The target is a phosphopantetheine-binding protein from Streptomyces.

Target sequence: MDDEPFFRLIIDMLDELQEAPNTVAALSDPVTGPDINLFDAGLLRSLTVVRLLRALEDHFDVRVPVEQYGMEAFFTLRSIREMMMPLLGAGKQADVK

Starting antibody Fv, numbered sequentially along each chain: VH: QVQLVQSGAEVKKPGSSVKVSCKASGGKSYDRFISWVRQAPGQGLEWMGWIIHIADLTNYAQKFQGRVIITADESSNTAYMELNSLKSEDTAVYYCAKKELAFLDIDGEHLIKASDIWGQGTMVTVSS VL: DIVLTQTPLSLPVSLGDQASISCRSSQSLLDSDGNTFLHWYLQKPGQSPKLLIYKVSNRASGVPDRFSGSGSGTDFTLKISRVEAEDLGVYFCSQVNENLILTFGAGTKLELK

Every structure and binding outcome here is a prediction, taken from a model that scores interfaces, and none was measured.

## Candidate 1: heavy-chain 31

Heavy-chain Asp31→Phe, in CDR-H1, was far inferior by the score to the starting design, which served as the template. The aspartate had hydrogen-bonded to target His59, something a phenyl ring cannot do. The model could not place the mutant reliably, so blaming the lost bond or the added bulk is only an inference.

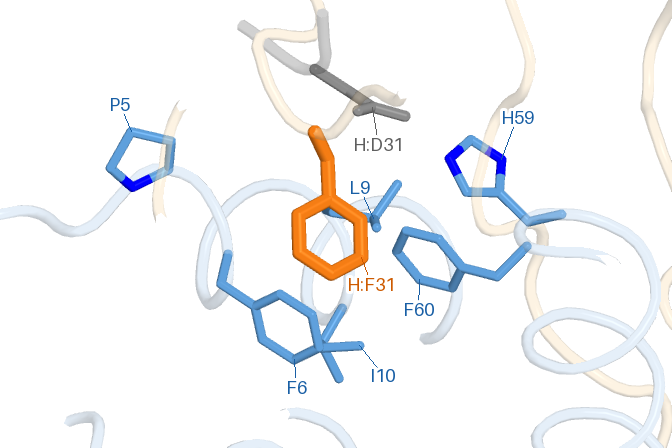
Heavy-chain Asp31→Phe overlaid on the template's pose near target Leu9, His59 and Phe60, with the old side chain gray, the new one orange and target residues blue. In every panel, a dashed line is a polar contact in that particular model; the text goes by what most predictions agree on, which may be fewer bonds.

## Candidate 2: heavy-chain 54 and light-chain 54

Pairing heavy-chain Ile54→Tyr with light-chain Tyr54→Lys gave a much inferior score. The isoleucine, in CDR-H2, had rested against target Pro5, Phe6 and Leu9, while the framework tyrosine only grazed target Asp58. A large ring may crowd the isoleucine's hydrophobic patch, but with two mutations and no dependable pose, the cause stayed open.

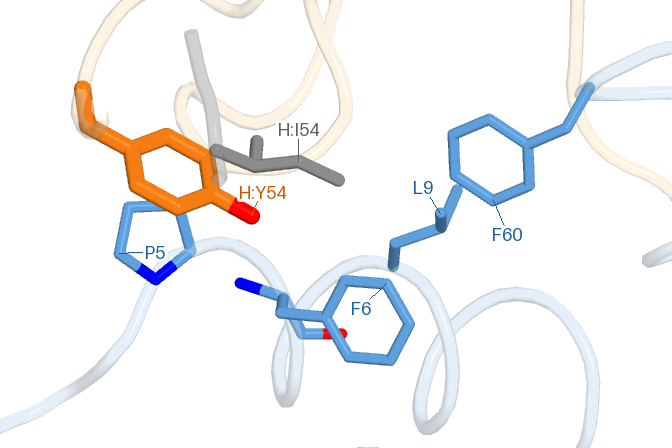
Heavy-chain Ile54→Tyr overlaid on the template's pose, with target Pro5, Phe6, Leu9 and Phe60.

## Candidate 3: heavy-chain 110 and light-chain 54

With heavy-chain His110→Val and light-chain Tyr54→Trp, the candidate scored as far inferior. His110, in CDR-H3, had both leaned on target Arg51 and hydrogen-bonded to it. Valine lacks that polar ring, and tryptophan adds bulk near target Asp58. Either could have mattered, and the predicted complex was too uncertain to say which.

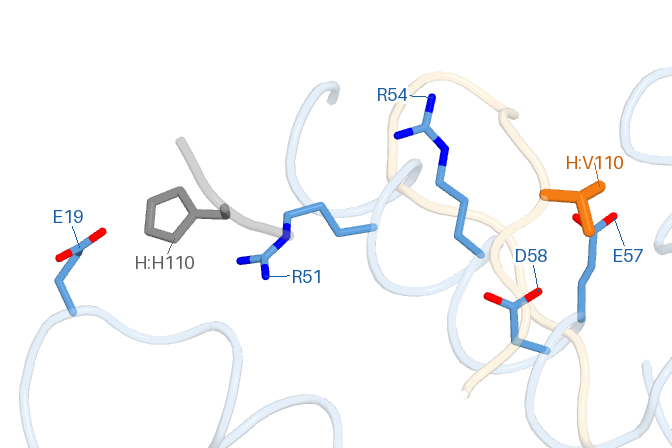
Heavy-chain His110→Val overlaid on the template's pose near target Arg51 and Arg54.

## Candidate 4: heavy-chain 31 and 103

Heavy-chain Asp31→Ser and Phe103→Tyr together were markedly inferior by the score. Serine is uncharged and may be too short to reach target His59. Tyrosine adds a hydroxyl to a CDR-H3 ring that had nestled among target Met13, Glu16, Leu17 and Ala55, a mostly nonpolar site. No trustworthy pose emerged to test either idea.

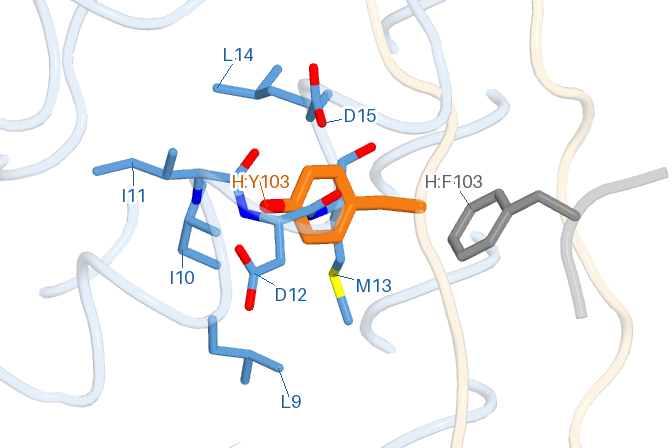
Heavy-chain Phe103→Tyr overlaid on the template's pose near target Asp12, Met13 and Leu14.

## Candidate 5: heavy-chain 101 and light-chain 54

The score rated heavy-chain Leu101→Ile with light-chain Tyr54→Met as greatly inferior. Leu101, in CDR-H3, had lain against target Ala55 and Asp58. Isoleucine branches closer to the backbone, which might spoil that fit, though the mutant's placement was unreliable. Light-chain Tyr54 had now been replaced in three losing candidates, but never alone, so its own importance was unclear.

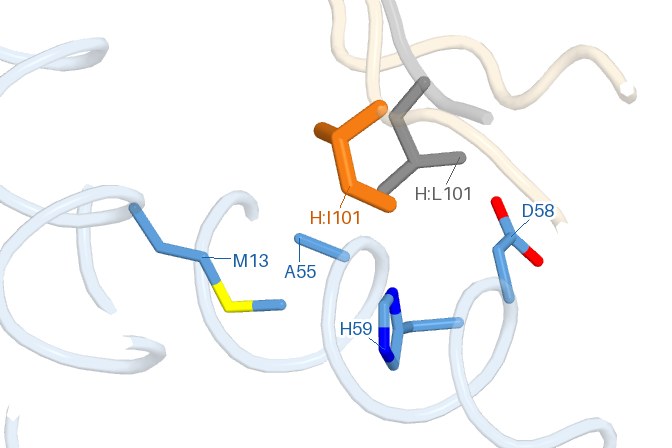
Heavy-chain Leu101→Ile with target Met13, Ala55, Asp58 and His59.

## Candidate 6: heavy-chain 57 and light-chain 96

Combining heavy-chain Leu57→Trp and light-chain Val96→His proved far inferior by the score. The CDR-H2 leucine had covered target Leu88, Gly89 and Ala90, where a helix ends, and the CDR-L3 valine had sat against target Asp61. Both replacements are larger, so crowding is plausible, but the model found no convincing arrangement to show it.

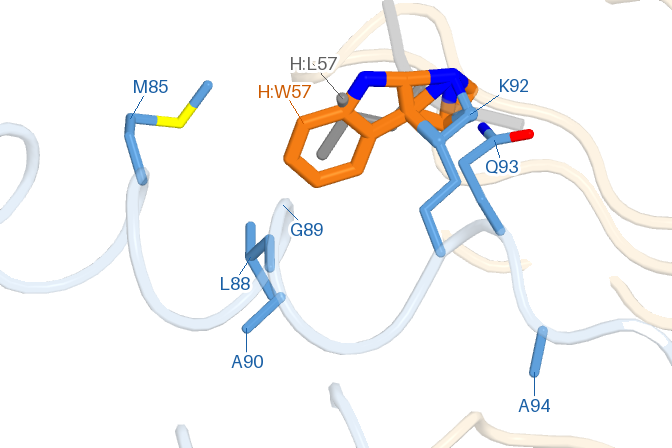
Heavy-chain Leu57→Trp near target Leu88, Gly89 and Ala90.

## Candidate 7: heavy-chain 103

On its own, heavy-chain Phe103→Val scored as sharply inferior. The ring had spanned target Met13, Glu16, Leu17 and Ala55. Valine is also hydrophobic but probably too short to bridge them, an inference from the old contacts because the new pose was uncertain.

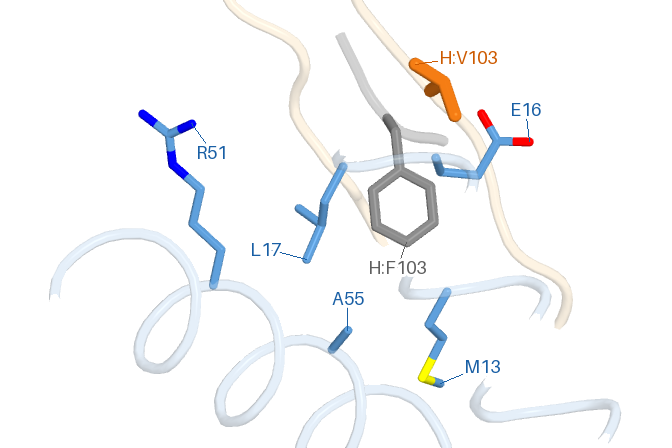
Heavy-chain Phe103→Val with target Met13, Glu16, Leu17 and Ala55.

## Candidate 8: heavy-chain 58 and 103

Heavy-chain Thr58→Gln plus Phe103→Trp was inferior by a wide margin on the score. Thr58, in CDR-H2, had no consistent contact with the target, so suspicion falls more on the tryptophan, which may overfill the site beside target Met13 and Leu17. The mutation was not isolated, however, and no reliable complex was predicted.

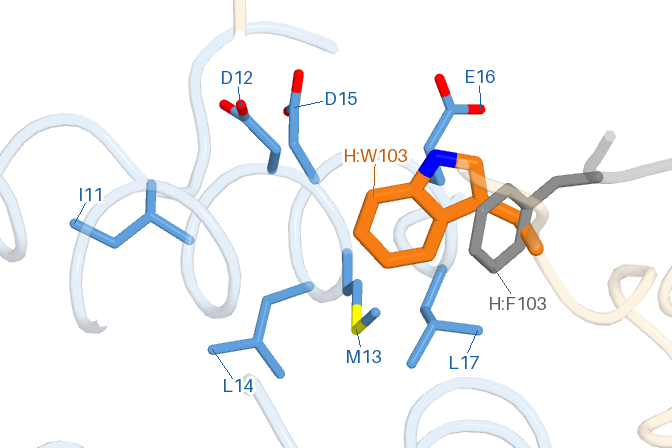
Heavy-chain Phe103→Trp overlaid on the template's pose near target Met13, Glu16 and Leu17.

## Candidate 9: heavy-chain 101

The single mutation heavy-chain Leu101→Arg earned a far inferior score. Arginine could in principle pair with target Asp58, but the model settled on no credible pose. The leucine's compact, nonpolar fit against target Ala55 and Asp58 was probably worth more than a possible salt bridge. The starting design was still the template.

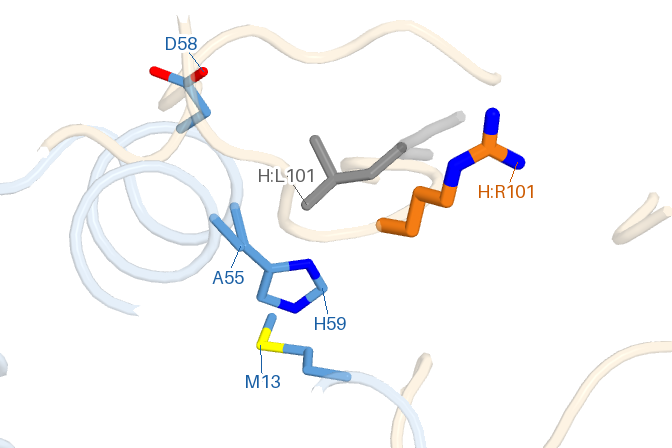
Heavy-chain Leu101→Arg overlaid on the template's pose, with target Ala55, Asp58 and His59.

## Candidate 10: heavy-chain 32 and light-chain 35

Heavy-chain Arg32→Leu with light-chain Asn35→Ile was superior by the score, and both mutations entered the template. In CDR-L1, the asparagine had only brushed target Glu57 and Arg63, whereas isoleucine packed against Arg63, whose long stem can accept a nonpolar neighbor. Heavy-chain position 32, in CDR-H1, made no lasting target contact before or after. The new packing may explain the gain, but an indirect effect of removing the arginine cannot be excluded.

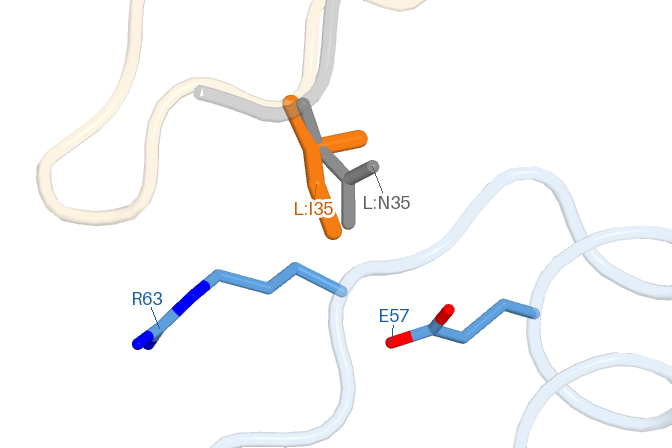
Light-chain Asn35→Ile with target Glu57 and Arg63.

## Candidate 11: heavy-chain 112

Against the new template, heavy-chain Ile112→Asp was inferior by the score. This CDR-H3 isoleucine had contacted target Arg51 and Ala55, while the aspartate lay against target Arg54 without forming a salt bridge. Heavy-chain Leu101 traded target Ala55 and Asp58 for Leu9, and target Phe60 passed from heavy-chain Ile52 to Ile54. The charge seems to have unsettled the nonpolar packing without gaining an ionic partner.

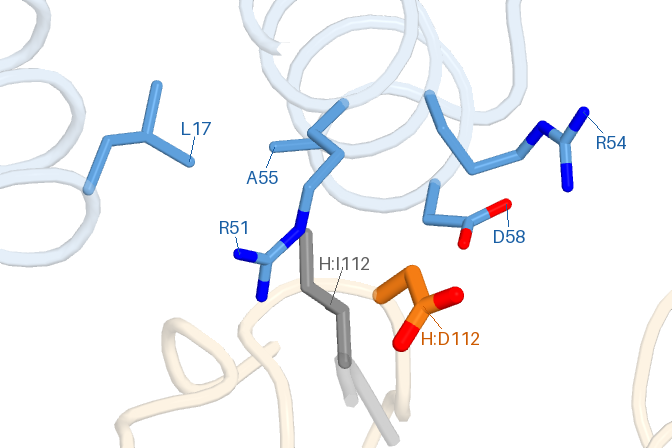
Heavy-chain Ile112→Asp with target Arg51, Arg54 and Ala55.

## Candidate 12: heavy-chain 103

Heavy-chain Phe103→Val, repeated on the updated template, scored as plainly inferior. Valine kept target Glu16 but lost Met13, Leu17 and Ala55. Heavy-chain Ile112 took up target Leu17 at the expense of Arg51, and heavy-chain Leu101 lost target Asp58. New contacts from the heavy-chain His110 backbone to target Arg51 and from light-chain Tyr54 to target Asp58 apparently could not make up for the ring.

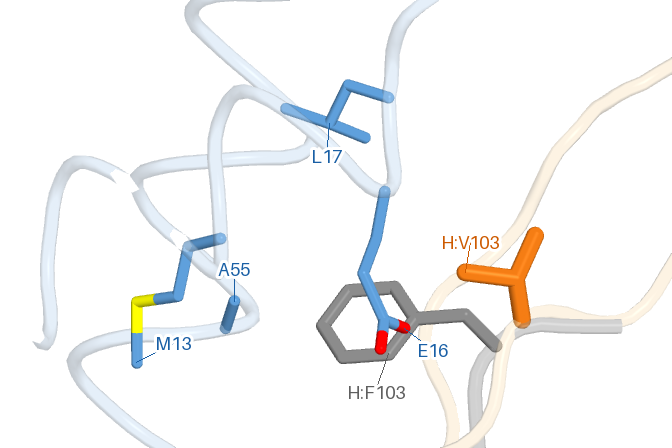
Heavy-chain Phe103→Val with target Met13, Glu16, Leu17 and Ala55.

## Candidate 13: heavy-chain 57 and 58

Heavy-chain Leu57→Phe and Thr58→Ser came out about level by the score, and neither was kept. Phenylalanine held target Leu88 and Gly89 but lost Ala90, and a backbone hydrogen bond that Thr58 made to target Gln93 in this template disappeared. Meanwhile, heavy-chain Ala55 shifted from target Met85 to Leu88, and light-chain Glu98 gained a backbone hydrogen bond to target Lys92. The exchanges may have cancelled out.

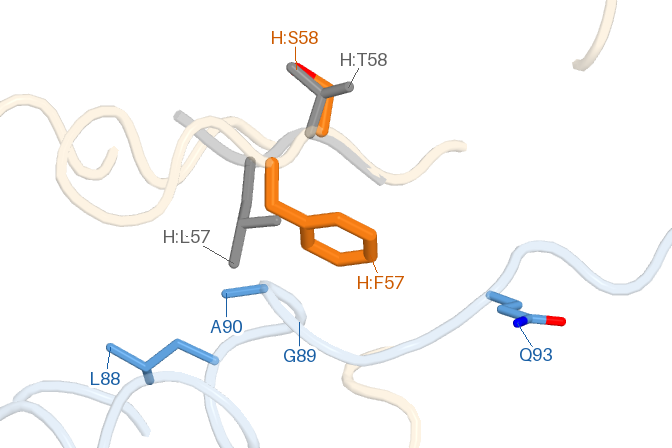
Heavy-chain Leu57→Phe and Thr58→Ser with target Leu88, Gly89, Ala90 and Gln93.

## Candidate 14: heavy-chain 54

Heavy-chain Ile54→Val gave a superior score and was carried into the template. Though one carbon smaller, valine retained target Pro5, Phe6 and Leu9 and added Phe60, while heavy-chain Phe33 picked up target His59. The shorter side chain probably let the loop settle closer to this hydrophobic patch, which would also fit the poor result of the candidate with tyrosine here.

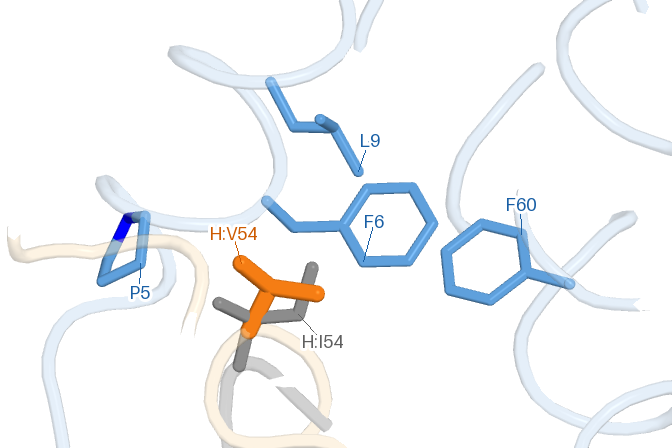
Heavy-chain Ile54→Val with target Pro5, Phe6, Leu9 and Phe60.

## Candidate 15: heavy-chain 57 and 116

The score judged heavy-chain Leu57→Thr with Asp116→Glu superior, making this the next template. Leucine had been touching target Leu88 and Ala90. Threonine hydrogen-bonded to the backbone of Leu88 and lay against Gly89 and Ala90, a sensible match because helix ends expose unpaired backbone groups. Heavy-chain Ala55 gained target Leu88, although heavy-chain Phe33 lost target His59 and heavy-chain Ile112 lost target Ala55. Position 116, in CDR-H3, had no stable target contact in either form, so threonine is the likelier, though unproven, source of the gain.

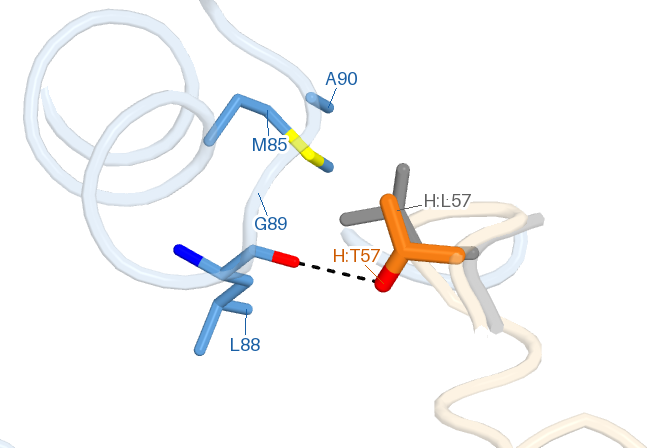
Heavy-chain Leu57→Thr with target Met85, Leu88, Gly89 and Ala90.

## Candidate 16: heavy-chain 57 and 101

Heavy-chain Thr57→Ile and Leu101→Val produced a far inferior score. Isoleucine touched target Leu88, Gly89 and Ala90 but gave up the hydrogen bond. Valine reached only target His59, where leucine had also covered Ala55 and Asp58. Elsewhere, heavy-chain Lys28 lost target Asp12, light-chain Ser32 lost its hydrogen bond to target Arg63, and light-chain Lys55 came near the like charge of target Arg54. Either mutation, or both, could account for the drop.

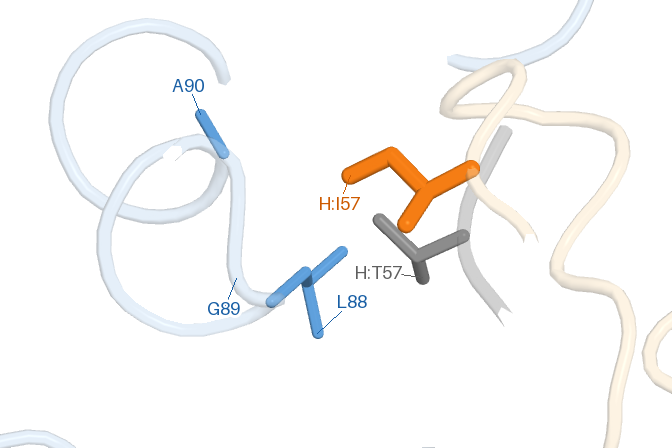
Heavy-chain Thr57→Ile with target Leu88, Gly89 and Ala90.

## Candidate 17: heavy-chain 52

By the score, heavy-chain Ile52→Glu was much inferior. The CDR-H2 isoleucine had bridged target Phe60 and Leu88, and glutamate kept only Phe60. Heavy-chain Val54 also lost target Leu9, and light-chain Ser32 no longer bonded to target Arg63. Placing a carboxylate against these hydrophobic residues probably costs it water without offering a partner.

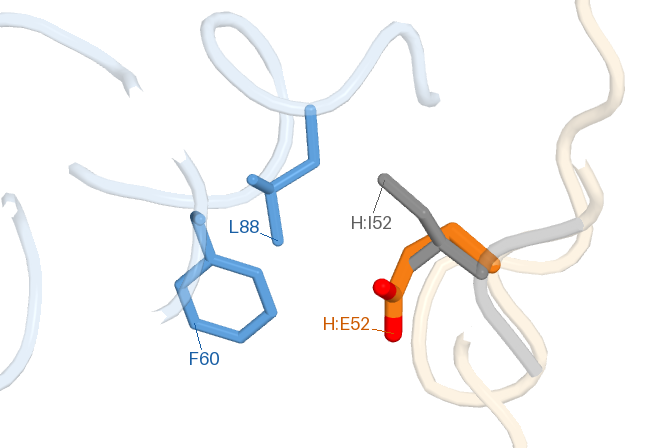
Heavy-chain Ile52→Glu with target Phe60 and Leu88.

## The resulting design

Candidate 15 was the best overall, far superior to the start by the score and with a confidently predicted interface. It carried heavy-chain Arg32→Leu, Ile54→Val, Leu57→Thr and Asp116→Glu, plus light-chain Asn35→Ile.

Final sequence: VH: QVQLVQSGAEVKKPGSSVKVSCKASGGKSYDLFISWVRQAPGQGLEWMGWIIHVADTTNYAQKFQGRVIITADESSNTAYMELNSLKSEDTAVYYCAKKELAFLDIDGEHLIKASEIWGQGTMVTVSS VL: DIVLTQTPLSLPVSLGDQASISCRSSQSLLDSDGITFLHWYLQKPGQSPKLLIYKVSNRASGVPDRFSGSGSGTDFTLKISRVEAEDLGVYFCSQVNENLILTFGAGTKLELK

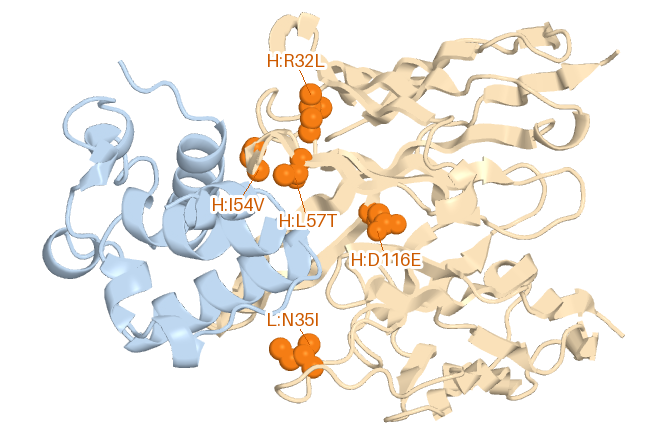
The whole final complex, with the target pale blue, the binder pale orange and side chains that differ from the start as orange spheres.

## What this target wants

The predictions favored closely fitted nonpolar side chains on the heavy chain: valine at 54 against target Pro5, Phe6, Leu9 and Phe60, and isoleucine at 52 between target Phe60 and Leu88. In CDR-H3 they favored Leu101 against target Ala55, Asp58 and His59, Phe103 beside target Glu16 and Leu17, and Ile112 against target Arg51.

Polar groups were favored where they had a partner, as with heavy-chain Asp31 at target His59 and, less certainly, heavy-chain Thr57 at the backbone of target Leu88. The final model also paired heavy-chain Lys99 and light-chain His39 with target Asp61, light-chain Lys55 with target Asp58, and light-chain Asp31, Ser32 and Asp33 with target Arg63, though none of these was mutated.

The predictions argued most directly against charge at heavy-chain 52, 101 or 112, against shrinking heavy-chain Phe103, and against phenylalanine at heavy-chain 31. Larger rings at heavy-chain 54 or 103 and replacements for light-chain Tyr54 also fared poorly, but only alongside other mutations, so those warnings are less firm.